# An antibody interface on a lysozyme inhibitor domain

The starting design is an antibody Fv placed against the strands and loops of a C-type lysozyme inhibitor domain-containing protein from Salipiger sp. IMCC34102. All structures and binding effects here are computational predictions, with no experimental measurements behind them.

Target: MRFSLIVAVTTAFGTAVSADPSFLLDLDARDVTVSTVDYACGEDERIAVEYVNFDTNMLALMPVDGVPRVFVNVLSGSGARYVSGPYEWWSKGDGATLTDLTKDEAAVECTAVDR

Starting Fv: VH: EVQLQESGPSLVKPSQTLSLTCSVTGDTKKSASYSWIRKFPGNKLEYMGYIKKDGYTAYHPSLKSRISITRDTSKNQYYLQLNSVTTEDTATYYCASRLNMVWGAGTTVTVSS VL: DIVLTQSPATLSVTPGDSVSLSCRASQSVFTNLHWYQQKSHESPRLLIKYATERLSGIPSRFSGSGSGTDFTLSINSVETEDFGMYFCQQLYLYPDTFGGGTKLEIK

Computed backbone of the complex, before any changes:
Amino acid sequence: MRFSLIVAVTTAFGTAVSADPSFLLDLDARDVTVSTVDYACGEDERIAVEYVNFDTNMLALMPVDGVPRVFVNVLSGSGARYVSGPYEWWSKGDGATLTDLTKDEAAVECTAVDR
Amino acid sequence: EVQLQESGPSLVKPSQTLSLTCSVTGDTKKSASYSWIRKFPGNKLEYMGYIKKDGYTAYHPSLKSRISITRDTSKNQYYLQLNSVTTEDTATYYCASRLNMVWGAGTTVTVSS
Amino acid sequence: DIVLTQSPATLSVTPGDSVSLSCRASQSVFTNLHWYQQKSHESPRLLIKYATERLSGIPSRFSGSGSGTDFTLSINSVETEDFGMYFCQQLYLYPDTFGGGTKLEIK
């Protein structure tokens, strides 16, 4: 399973390849569920969110400001709540919100499209 | 709906700074981000960067060391500054409303000694 | 960066012909793809947003289809005002990128 060797360009600082993480997940060998939901968010923006589930892991993959991010599911009293750094993605039914938890701003409201 | 118009010099010497203004009129009350895009001779388009309503900017990685996008919200104007230009910066420069994808008329800038 | 490959580079047609222009992305952009028309000495004009949504005022002979990596702009019964350049743009991942364009010209 371990062929995920990250080869770093060696500088003047020493030995060649930097160490790989000691914990690797081979998604090809697991029962992975992927579903994609296209959301209309705010004013005339679209966010495509990939929900990736395997074993006990529940992830939401999406761009924020064009930068790809991995959101990890966390406990929620209602709907599904995912976090990535300062951001929270919360979904329930066809509705969802994206919030920057470091800012005192309204969440971006999203609605699923393409059913 | 909005209208956009670029203004600035049509000729800039190498190593100088290119400065352009985008003037925005019409229905500007909607939340908006504005972009700068250029078209090189030969019809290649390059997205240079944008500025959001909250002041956040993002720049094309190849330009990040010499580009600045700013705004004056009281004048509804958006500015492009590109430092240390070379003849490879010769292009038609457009501003655009990213949310509505409305483009200005464009302004052609030649970089030549 | 996501590379957009447009084909063919040039399409020579007679008015009344129906044509399809292709845009292929190097990775999925889902539906985050726009189509533009640019005539000589004019600014680009947005025709289709988000792969399939024709803008108000764009003639119904223009339509967009596709998702993921393969996109098509169709023009049913080309008119003389349709000749010019056509570009696709992805806006899924930064930096936004454009295709190299397809020139639609009179045969």

Numbering runs sequentially along each chain rather than following an antibody scheme. Binder residues are labelled VH or VL; unlabelled residues belong to the target.

The site is largely acidic. VL K49 forms a salt bridge with D44, VH K52 with D65, and VH L99 rests on E45. The target's basic R46 and K103 pair with VL E53 and VH D54. CDR-L1 lies across the strand residues T36, D38, A48 and E50, while CDR-L3 covers P63, G66 and P68.

Each mutant is built on, and compared with, the best design so far, called the reference.

## The light-chain loops and CDR-H2

The first mutant combines VL Y50V and VL Y94R. VL Y50 hydrogen-bonds to the D44 backbone and lies against E45 and R46; VL Y94 rests on G66, sharing a backbone-to-backbone hydrogen bond with it. Predicted binding is much weaker, and no reliable pose emerges. Valine has neither tyrosine's reach nor its hydroxyl, which may matter, though either mutation could be responsible.

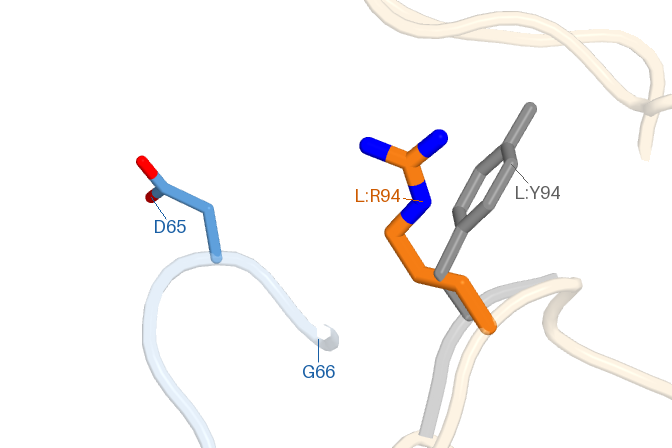
VL Y94R near D65 and G66, overlaid on the earlier pose, with the old side chain gray, the new one orange and target residues blue. Here and below, any dashes link polar atoms that lie close in one sampled model; the description keeps to bonds found in a majority of the models.

Next come VH D54Q and VL N32Q. The aspartate pairs with K103 but sits near the like-charged E105, and the asparagine only grazes R46. The pair is predicted to be very harmful, leaving the placement uncertain. Giving up the salt bridge may cost more than relieving the repulsion gains, or the longer VL side chain may fit poorly.

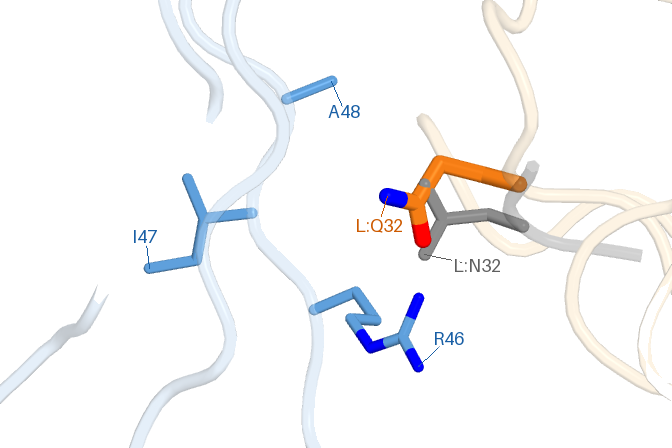
VL N32Q beside R46, I47 and A48.

VL E53Y replaces the charged partner of R46, while VL L93W replaces a leucine resting on P68. Again predicted binding is far weaker, with no dependable pose. Tyrosine cannot form a salt bridge, and tryptophan may crowd the proline.

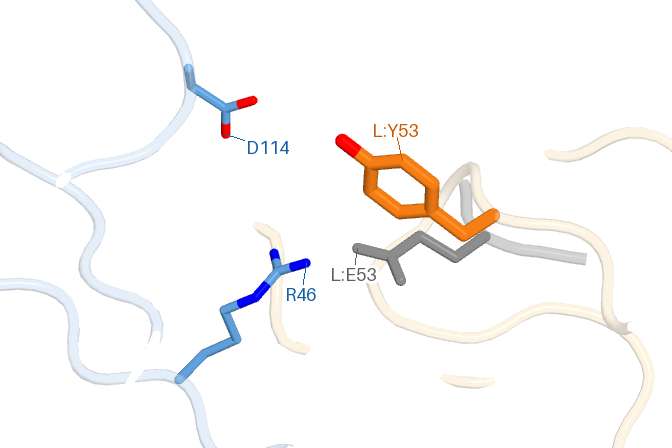
VL E53Y near R46 and D114, superimposed on the earlier pose.

In VH Y50R with VL F30H, the tyrosine being replaced hardly reaches D65, and the phenylalanine covers T36, A48 and E50. Predicted binding is stronger, so this becomes the reference. VL H30 still packs against A48 and E50 and adds a hydrogen bond to E50; VH R50 only brushes D65. A polar ring plausibly suits the carboxylate, and added positive charge may suit the acidic surface, but their contributions are not separated.

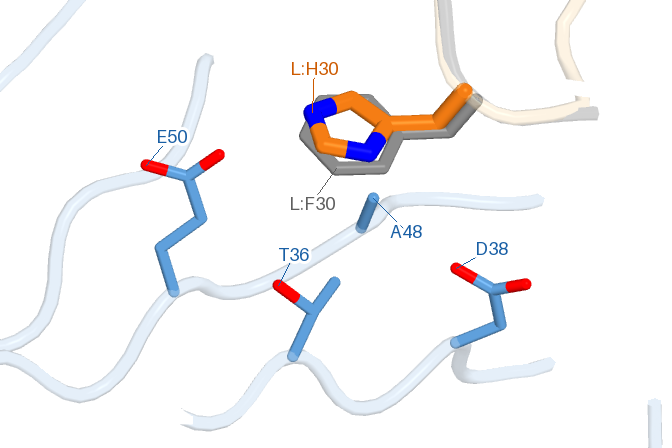
VL F30H with T36, D38, A48 and E50.

VH R50K changes that lightly engaged arginine, and VL Y50D changes the tyrosine at D44 and R46. Together they are predicted to be very harmful, and the model finds no trustworthy pose. Lysine preserves the charge, so suspicion falls on removing the ring and putting a carboxylate beside an acidic stretch.

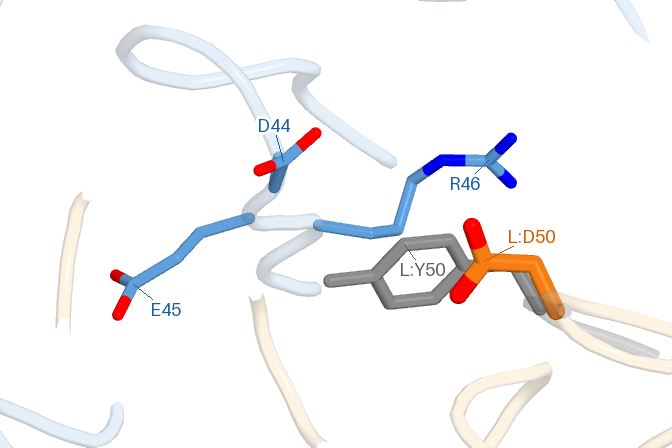
VL Y50D beside D44, E45 and R46.

VL E53I alters the residue paired with R46, and VL Y94R again alters the one on G66. Predicted binding is weaker. VL R94 keeps the G66 contacts and gains a salt bridge and a hydrogen bond to the backbone at D65, but VL I53 scarcely meets R46. Losing the R46 salt bridge may outweigh those gains, though the arginine could carry its own cost.

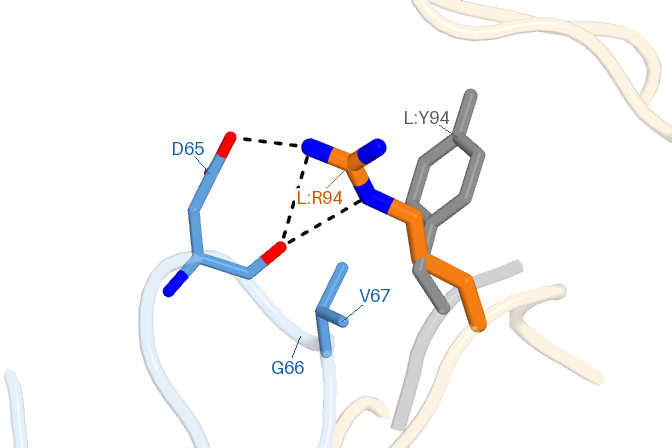
VL Y94R with D65, G66 and V67.

## The CDR3 loops and their neighbours

VH R50F accompanies VH L99Y. In the reference, the arginine just brushes D65 and the leucine lies on D44. The combination is predicted to be harmless, with no clear gain, and the reference stays. VH F50 has no lasting contact, whereas VH Y99 covers D44 and E45 and hydrogen-bonds to E45. A gain at one position may offset a loss at the other.

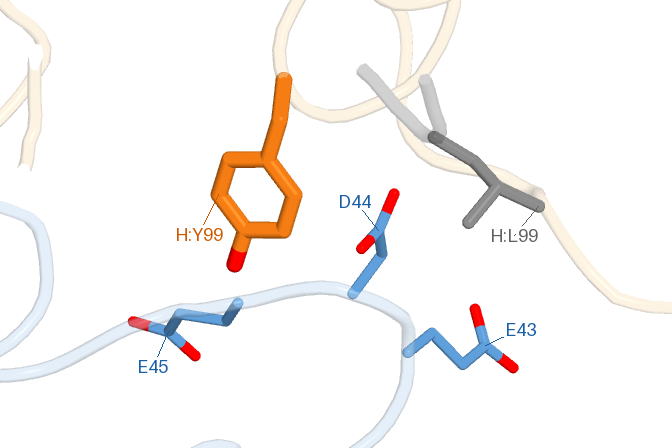
VH L99Y near E43, D44 and E45, with the old binder overlaid on the new pose.

VL Y50L and VL L93I change the contacts with D44 and R46, and with P68, respectively. Predicted binding is much weaker, and the pose becomes unreliable. Both replacements are hydrophobic, but leucine cannot supply tyrosine's hydrogen bond, and isoleucine branches closer to the backbone than the leucine it replaces.

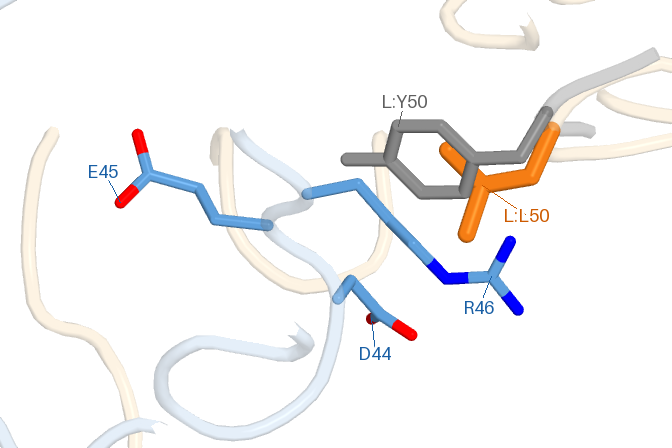
VL Y50L beside D44, E45 and R46.

VH K30N replaces a lysine at the fringe of E43, and VL L93M replaces the leucine on P68. This mutant is predicted to be harmful. Methionine still meets P68, while asparagine makes no steady contact. The contacts explain little here; lost long-range attraction or a looser fit on the proline are possibilities.

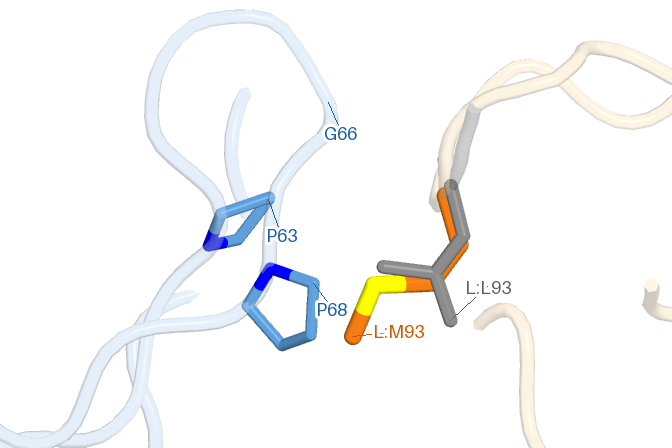
VL L93M with P63, G66 and P68.

VH L99R changes the leucine on D44, and VL Y94A the tyrosine on G66. Predicted binding is stronger, and both mutations enter the reference. VH R99 lies along D44 and E45 and forms a salt bridge with E45. VL A94 keeps the G66 packing and backbone hydrogen bond, so neither needs a ring. VH R50 now also pairs with E45 and D65, suggesting that better charge matching underlies the gain.

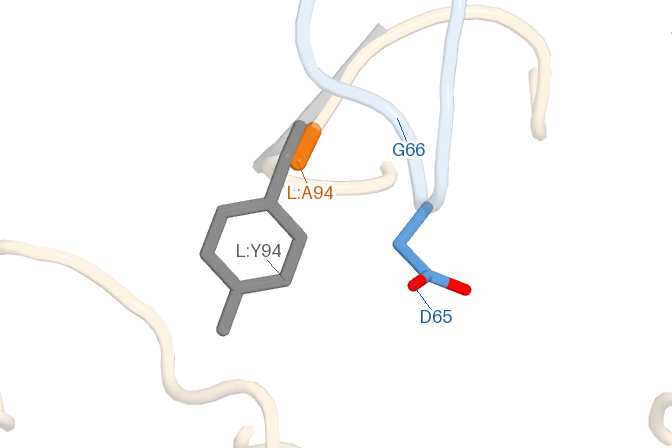
VL Y94A beside D65 and G66.

## CDR-H2 and the patch around P63

VH R50Q replaces that bridging arginine. With it comes VL Y92N, at a tyrosine that now packs on A48 and P63 and hydrogen-bonds to the A48 backbone. The predicted effect is very harmful. Glutamine holds no steady contact and asparagine barely reaches P63, so lost charge pairing and lost nonpolar packing probably both contribute.

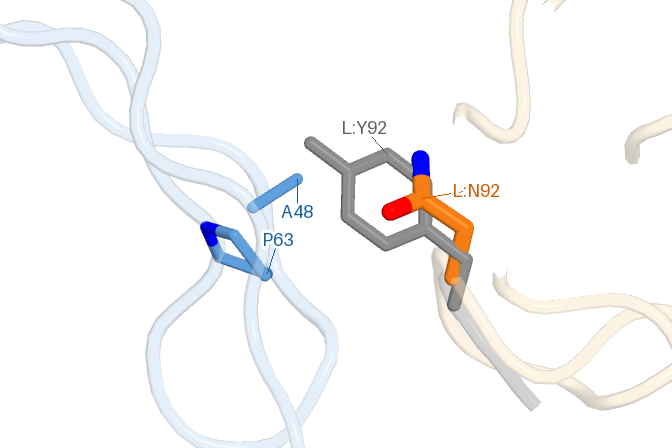
VL Y92N with A48 and P63.

VH D54H alters the partner of K103, while VL Y92I alters the same tyrosine on A48 and P63. Predicted binding is far weaker, with no settled pose. Histidine lacks the negative charge, and isoleucine may be too short to span the patch.

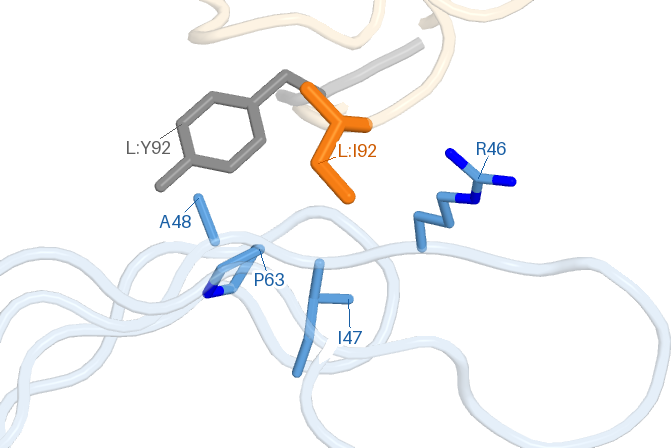
VL Y92I near R46, I47, A48 and P63.

VH R50T and VH D54R change the residue bridging E45 and D65 and the one between K103 and E105. The pair is predicted to be harmful. VH R54 does form a salt bridge with E105, and VH Y56 gains a hydrogen bond to K103. However, VH T50 has no stable contact, VH R99 loses its E45 bridge, VH Y56 leaves D65, and VL Y92 stops packing on A48. The new peripheral bonds apparently cannot repay these losses.

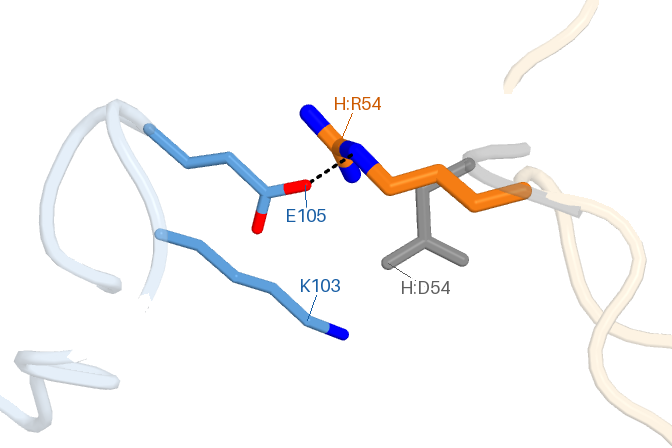
VH D54R with K103 and E105.

## Around the D44 and G66 loops

VH R99L restores leucine where arginine contacts D44 and E45, and VL A94F puts a ring where alanine meets G66. Predicted binding is about unchanged, and the reference is retained. VL F94 preserves the G66 contacts, while VH L99 touches only D44. Elsewhere, the bridge from VH R50 to E45, the bond from VL H30 to E50 and the packing of VL L93 on P68 disappear. VL K49 gains a salt bridge and VH N100 a backbone hydrogen bond, both with D44, which may compensate.

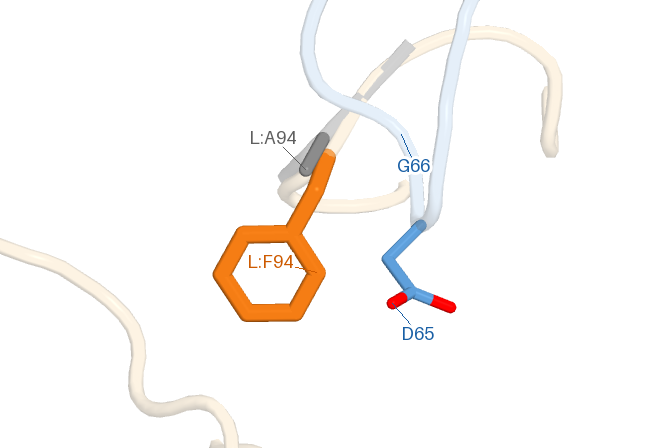
VL A94F beside D65 and G66.

VL Y50H changes the tyrosine at D44 and R46, and VL T52F a threonine hydrogen-bonded to R115. Predicted binding is weaker. Histidine still packs on R46 but misses the D44 backbone, and phenylalanine finds no steady partner. VL K49 gains a bridge to D44 as VH R50 loses its bridge to E45. The missing hydrogen bonds are a likely cause: a ring alone seems insufficient.

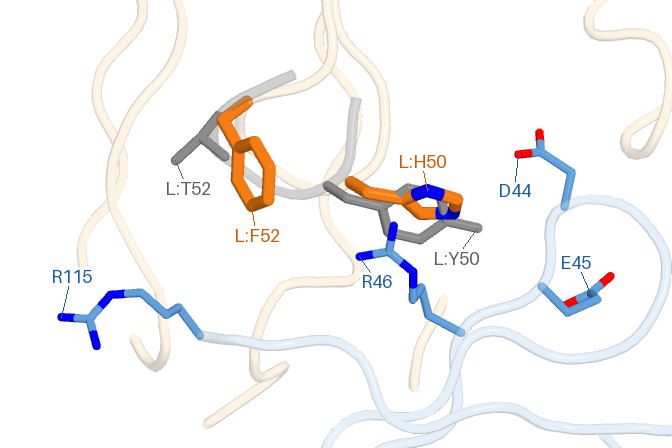
VL Y50H and VL T52F with D44, E45, R46 and R115.

VL Y50K and VL L93E put charges in place of the tyrosine on D44 and R46 and the leucine on P68. They are predicted to be very harmful, and no credible pose results. Lysine may be repelled by R46, while glutamate offers proline a poor packing surface.

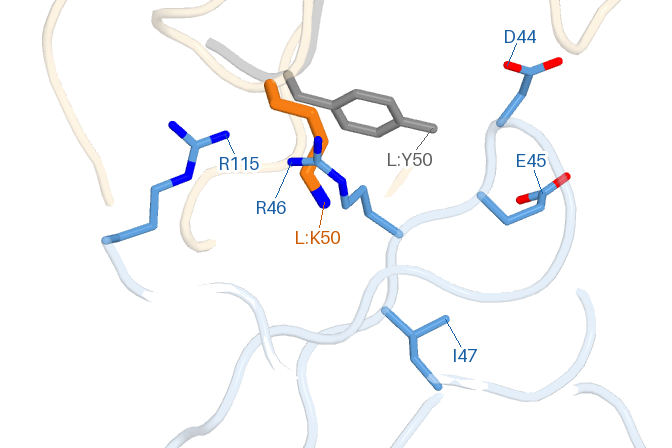
VL Y50K near D44, E45, R46 and R115, overlaid on the earlier pose.

VL T31Y and VL D96Y change a threonine that now only skims D38 and R115 and an aspartate with no steady contact. Predicted binding is stronger, making this the reference. VL Y31 packs against R115, and VL Y96 packs on G66 and hydrogen-bonds to its backbone. The longer side chains probably fill unused space, and removing a negative charge may also help.

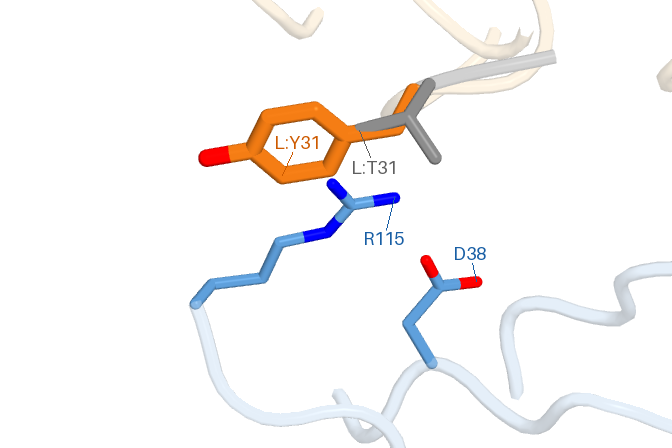
VL T31Y with D38 and R115.

## The whole interface

This last mutant is the best overall, with a confidently modelled interface and much stronger predicted binding than the start. It carries VH Y50R and L99R, and VL F30H, T31Y, Y94A and D96Y.

Final Fv: VH: EVQLQESGPSLVKPSQTLSLTCSVTGDTKKSASYSWIRKFPGNKLEYMGRIKKDGYTAYHPSLKSRISITRDTSKNQYYLQLNSVTTEDTATYYCASRRNMVWGAGTTVTVSS VL: DIVLTQSPATLSVTPGDSVSLSCRASQSVHYNLHWYQQKSHESPRLLIKYATERLSGIPSRFSGSGSGTDFTLSINSVETEDFGMYFCQQLYLAPYTFGGGTKLEIK

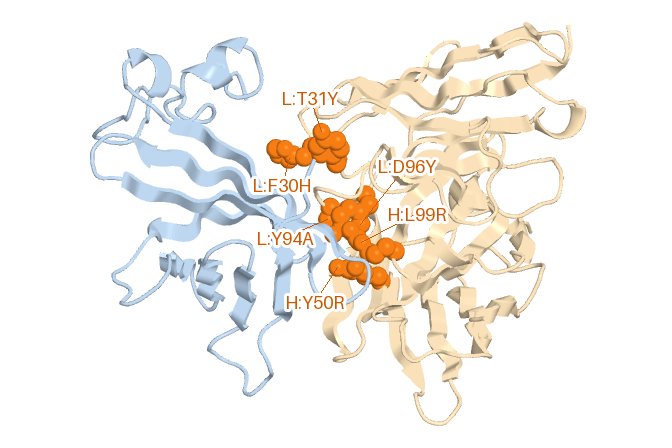
The final complex, with the target pale blue, the binder pale orange and side chains that differ from the start as orange spheres.

Because mutations came in pairs, preferences at single positions remain inferences. The predictions favor positive charge facing D44, E45 and D65, supplied by VH R50, K52, R98 and R99, although VH position 99 also accepts leucine or tyrosine in some combinations. The basic R46 and R115 suit an acidic partner, VL E53.

They also favor tyrosine at VL 50 for the D44 backbone and R46, and tyrosine at VL 92 and leucine at VL 93 for the prolines P63 and P68. A polar ring at VL 30 suits E50, and tyrosines at VL 31 and 96 reach R115 and G66. VL 94 bonds through its backbone and can be small or aromatic.

The predictions argue against replacing VL Y50, E53, Y92 or L93, and against arginine at VL 94, since every such mutant fares worse. The same holds for replacing VH D54, even though its K103 salt bridge is absent from the final model. Avoid trading established contacts for a new salt bridge without checking what the rest of the interface loses.